Side-chain changes in a minibinder against IscA

This site on IscA, an iron-binding Fe-S cluster assembly protein from Desulfovibrionales, posed a problem of mixed chemistry. A binder had to cover nonpolar side chains spread over a helix, strands and a loop while accommodating the charges and exposed backbone among them. All structures described here, and all gains, losses and ties in affinity, were computed rather than measured.

Target sequence: MLKITNEAKEVLDQHFEGKDKEPIRIYIASACSGSRLALGLDAAKEGDETITLEGYDFVLDKDLLDQAKPMEINLTPMGIEVSSSLVFEAPSDGGSCCGSCGSCG

Starting binder: SVLRAIARELERFARENPNANLEDLFRAFRRLRRRYLGRASRRERRIIEEFYRNALVNLRMWRAFARRGEKGARNFYLFFLTSLFVYLRRMAN

The fourth helix of the 93-residue binder made most of the contacts, while its third helix lay against target Pro77, Met78 and Ala31. Each variant carried one change to the parent sequence, meaning the best design up to that point.

1. Changing binder Leu78 to Arg left predicted affinity about the same. Both side chains rested on target His15 from the fourth helix, but arginine also brought a positive charge near target Lys19. Its aliphatic stem may have stood in for leucine. The parent sequence was kept.

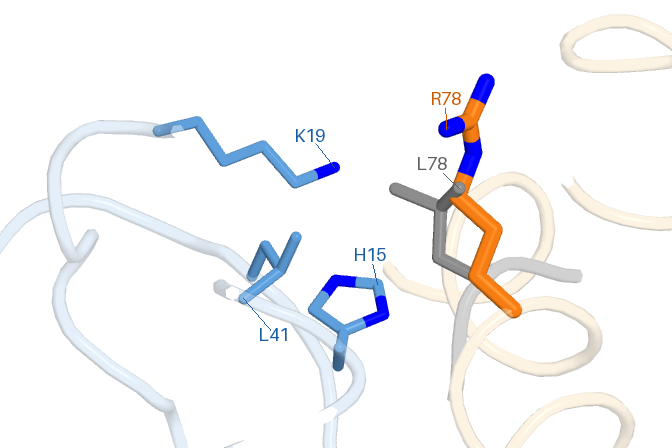
Binder Leu78 (gray) to Arg (orange), with target His15, Lys19 and Leu41 in blue. Here and below, any dashes link polar atoms that lie close in one sampled model; the discussion ignores those that don't recur across predictions.

2. The Phe79 to His variant was expected to be a weaker binder and was set aside. Phenylalanine had reached from the fourth helix into a largely nonpolar patch of target Leu12, His15, Ile24, Leu39, Gly40 and Leu41. A smaller, more polar ring probably suited this patch less well, although the variant could not be placed reliably.

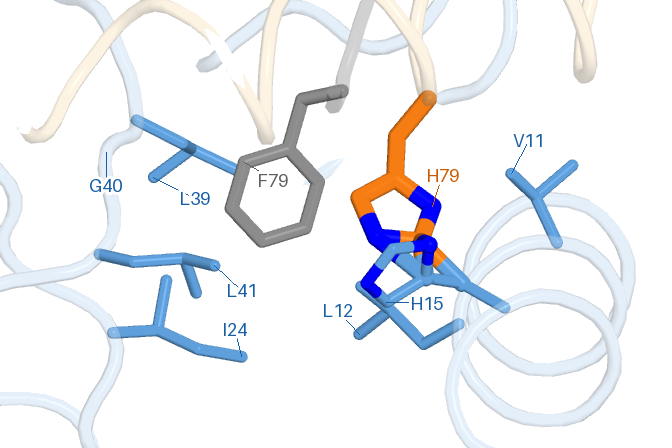
Binder Phe79 to His, with target Leu12, His15, Ile24 and Leu39 through Leu41.

3. With Asn58 to Arg, predicted affinity was essentially unchanged, so asparagine stayed. This third-helix residue had only grazed target Arg36. Arginine lay against target Met78, hydrogen-bonded to its backbone and formed a salt bridge with target Glu81, but repulsion from Arg36 may have cancelled those gains.

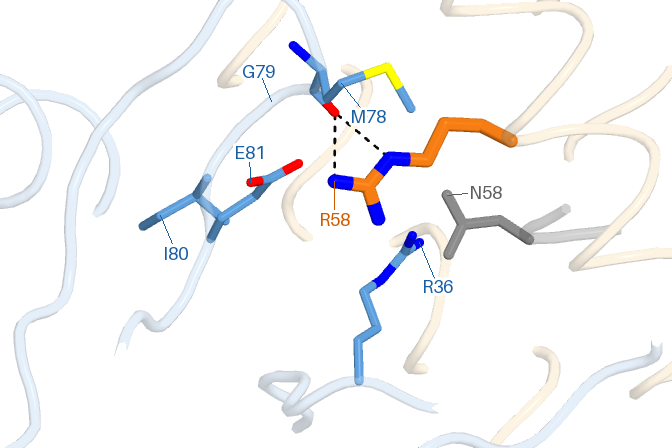
Binder Asn58 to Arg, with target Arg36, Met78 and Glu81.

4. Glu11 to Ser, in the binder's first helix, was expected to reduce affinity and was not kept. Glutamate had made only glancing contact with target Gln14, and the variant's position on the target was uncertain. The contacts did not explain the loss, though serine's lower helix propensity might have contributed.

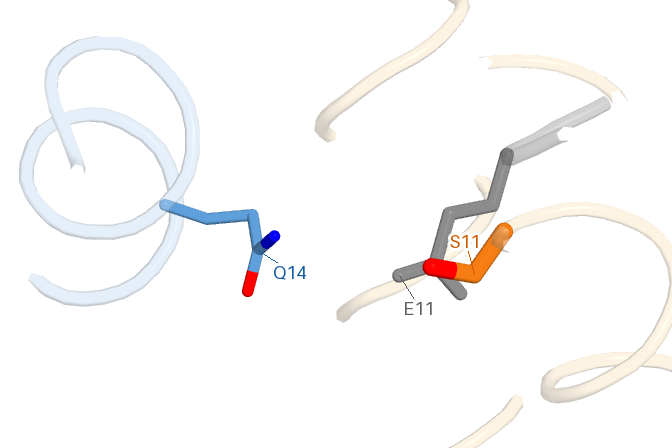
Binder Glu11 to Ser, with target Gln14.

5. Predicted affinity was lower for Arg89 to Tyr, and the parent sequence stood. Near the end of the fourth helix, arginine had formed a salt bridge with target Glu10 and a hydrogen bond with target Gln14. No dependable arrangement emerged for the variant, but neutral tyrosine could not have replaced the charge pair, a plausible reason for the decline.

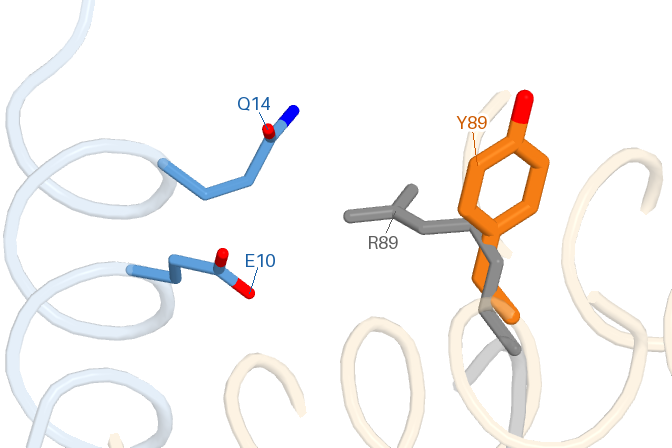
Binder Arg89 to Tyr, with target Glu10 and Gln14.

6. The Phe51 to Leu variant was expected to be a much stronger binder and became the parent sequence. Both residues met target Pro77 from the third helix. Elsewhere, binder Leu78 gained contact with target Leu41, while binder Phe79 exchanged target Gly40 and Leu41 for Phe16. The smaller leucine may have let the helices settle differently, since the local contact alone did not explain so large a gain.

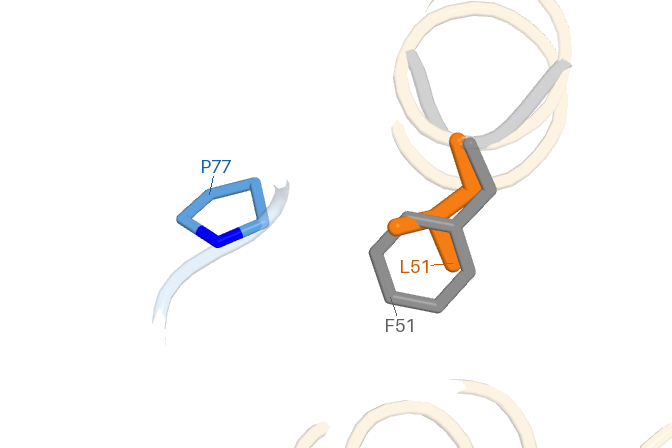
Binder Phe51 to Leu beside target Pro77, with the old binder superimposed on the new pose.

7. Phe85 to Ile, in the fourth helix, was expected to enhance affinity and was carried forward. Phenylalanine had leaned on target Gln14, which isoleucine scarcely reached. Binder Leu78, Phe79 and Ser83 also lost some packing, but binder Asn58 gained a hydrogen bond to target Arg36, and binder Met61 and Phe65 met target Ala31 and Tyr27, respectively. Removing bulk from one helix perhaps allowed its neighbour to sit closer.

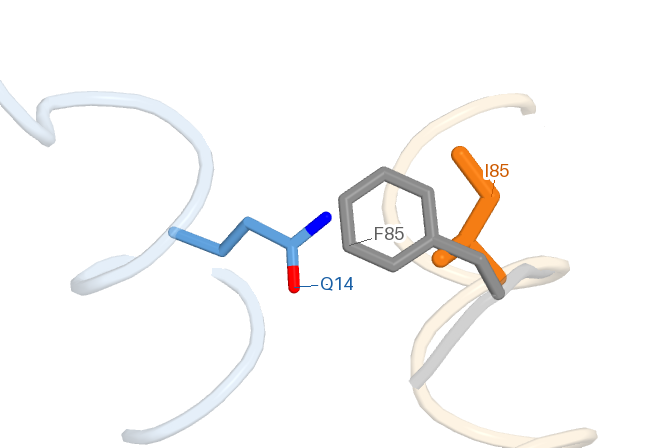
Binder Phe85 to Ile, with target Gln14.

8. For Arg89 to Asp, predicted affinity was far lower, so arginine remained. Aspartate lost both the salt bridge to target Glu10 and the hydrogen bond to target Gln14 without finding another lasting partner, and binder Phe65 parted from target Tyr27. Together with the tyrosine variant, this suggested a need for a long, positive side chain opposite the glutamate.

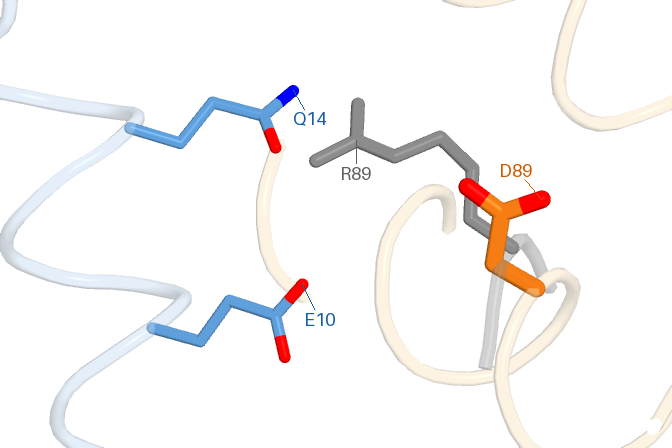
Binder Arg89 to Asp, with target Glu10 and Gln14.

9. Changing Ile85 to Thr was expected to give a weaker binder, and isoleucine was retained. Threonine hydrogen-bonded to target Gln14, but the contacts with target Arg36, Ala31 and Tyr27 that had arrived with isoleucine disappeared. Binder Phe65 and Phe79 instead touched target Ser30 and Phe16, respectively. The added hydrogen bond apparently did not repay that rearrangement.

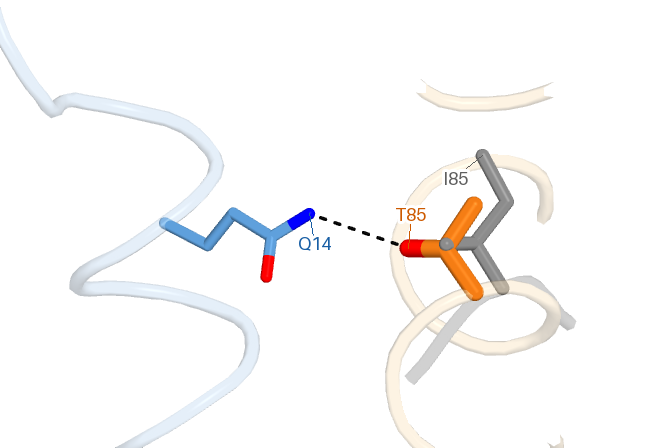
Binder Ile85 to Thr, with target Gln14.

10. Predicted affinity was higher with Asn75 to Asp, which entered the parent sequence. Both versions of this fourth-helix residue sat against target Leu41 and hydrogen-bonded to its backbone, so the contacts offered no explanation. A negative charge may have improved the electrostatic balance of this arginine-rich binder.

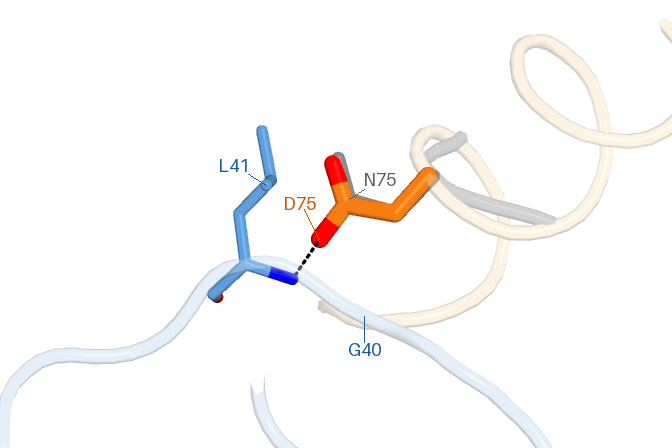
Binder Asn75 to Asp, with target Gly40 and Leu41.

11. Phe65 to Met, in the third helix, was expected to enhance affinity and was adopted. The ring had covered target Tyr27 and Ala29, whereas methionine touched only Tyr27. A flexible nonpolar chain may have fitted this strand surface more comfortably than a rigid ring, despite covering less of it.

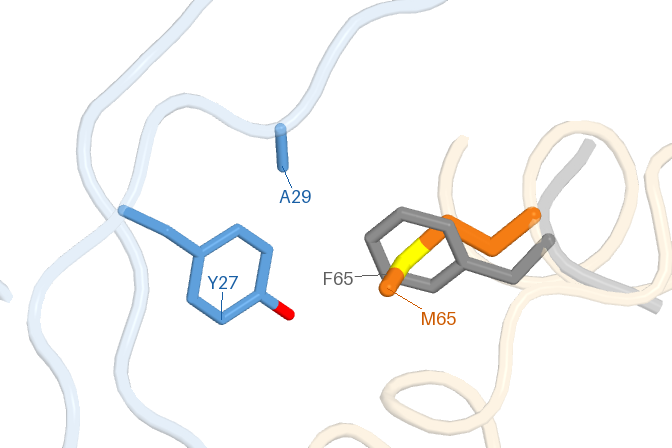
Binder Phe65 to Met, with target Tyr27 and Ala29.

12. The Lys71 to Ala variant was expected to bind about as well as the parent sequence, which stayed in place. Neither residue engaged the target consistently from this point on the fourth helix, so removing the long, charged side chain presumably cost little.

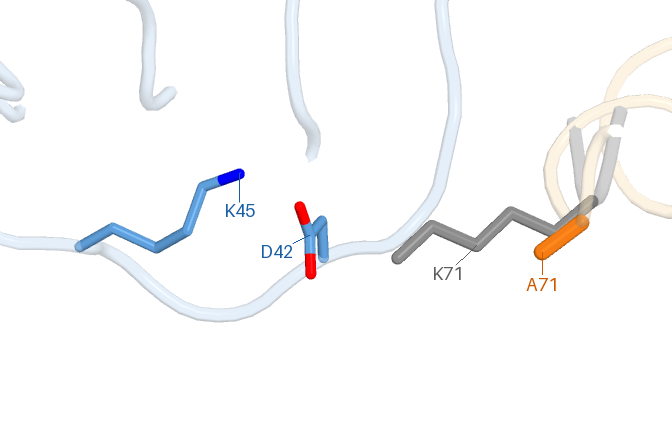
Binder Lys71 to Ala, with target Asp42 and Lys45.

13. Ala64 to Lys was expected to reduce affinity sharply and was dropped. Alanine had nestled against target Ala31, whereas lysine held no persistent contact. Along the same third helix, Asn58 lost its hydrogen bond to target Arg36, and Met61 came away from target Ala29 and Ser30. There was probably too little room for a long, charged side chain.

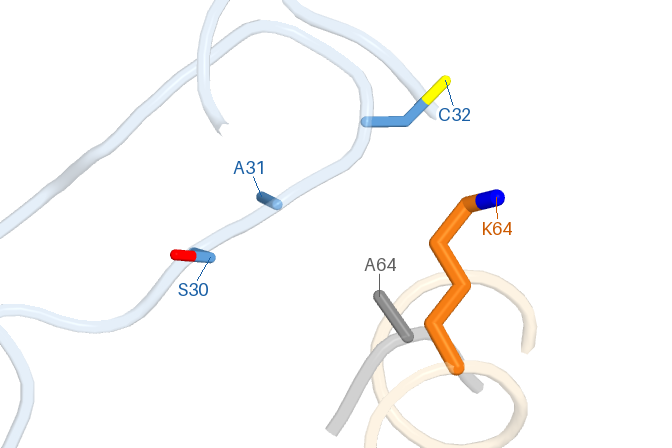
Binder Ala64 to Lys, with target Ser30, Ala31 and Cys32.

14. Changing Tyr87 to Phe made no appreciable difference to predicted affinity, and tyrosine was kept. Either ring lay across target Leu75, Thr76 and Pro77, although binder Thr82 lost contact with target His15 in the variant. The ring, more than its hydroxyl, seemed to do the work at this fourth-helix position.

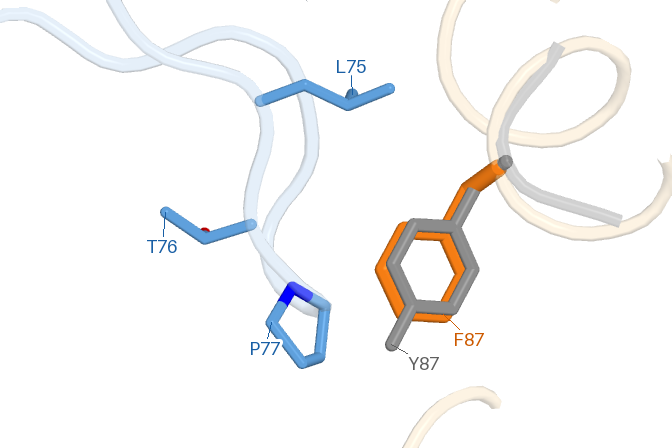
Binder Tyr87 to Phe, with target Leu75, Thr76 and Pro77.

15. With Leu37 to Arg, predicted affinity stayed roughly level, and the change was not taken up. This second-helix position had no regular partner on the target before or after, which probably explained its tolerance of such different chemistry.

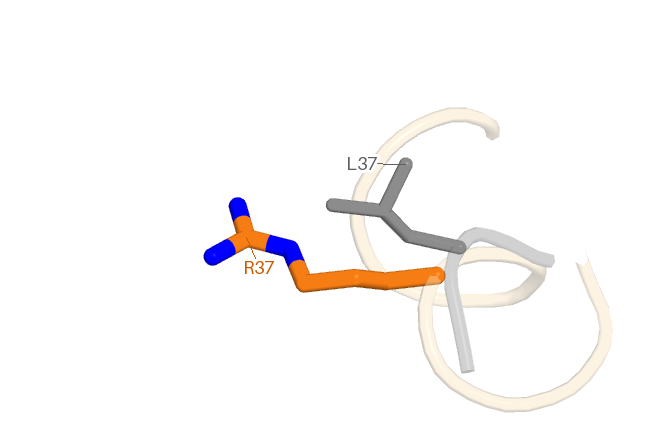
Binder Leu37 to Arg, with no target residue near enough to be drawn.

16. The Val57 to Tyr variant was expected to be a weaker binder, so valine stayed. Tyrosine preserved valine's contact with target Met78 and extended from the third helix to target Ser33. The added contact did not account for the loss, though the large ring may have been awkward to accommodate.

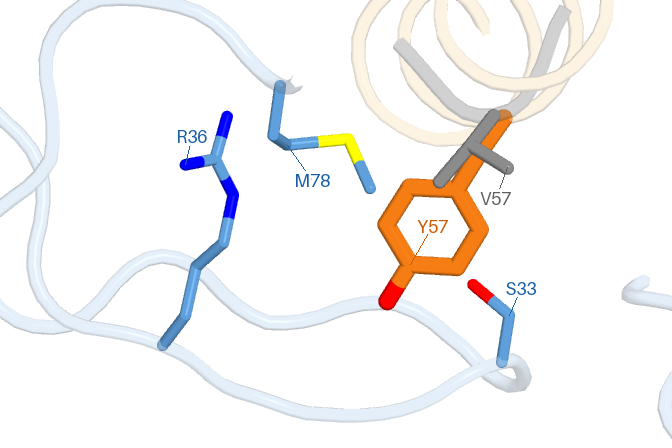
Binder Val57 to Tyr, with target Ser33, Arg36 and Met78.

The best design was variant 11, which combined Phe51 to Leu, Phe85 to Ile, Asn75 to Asp and Phe65 to Met. Its predicted affinity was far higher than that of the starting binder, and its interface was modelled with confidence.

Final binder: SVLRAIARELERFARENPNANLEDLFRAFRRLRRRYLGRASRRERRIIEELYRNALVNLRMWRAMARRGEKGARDFYLFFLTSLIVYLRRMAN

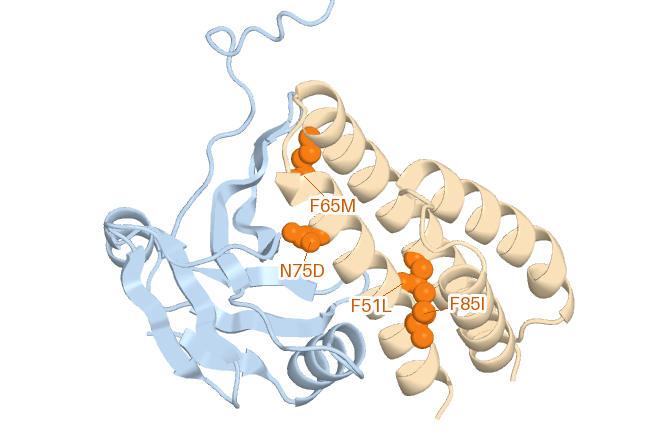
The final complex, with the target in pale blue, the binder in pale orange and the side chains that differ from the start as orange spheres.

The predictions favored an interface carried by two helices. On the binder's fourth helix, that meant a nonpolar ring at Phe79 against the patch around target Leu12 and Leu39, and a ring with or without a hydroxyl at position 87. Aspartate was preferred to asparagine at binder position 75, and compact, nonpolar isoleucine to phenylalanine or threonine at 85. Binder Arg89 and Arg90 supplied positive charge opposite the target's Glu7 and Glu10, although only Arg89 was varied.

On the third helix, the predictions favored modest or flexible nonpolar side chains: Leu51 on target Pro77, Val57 on target Met78, Ala64 on target Ala31 and Met65 on target Tyr27. Binder Asn54 and Asn58 added hydrogen bonds to the backbone of the target loop. The choices to avoid in the binder were aromatic bulk at 51, 57, 65 and 85, lysine at 64, histidine at 79, serine at 11 and loss of the positive charge at 89. An extra contact or hydrogen bond was not, by itself, a reliable sign of higher predicted affinity.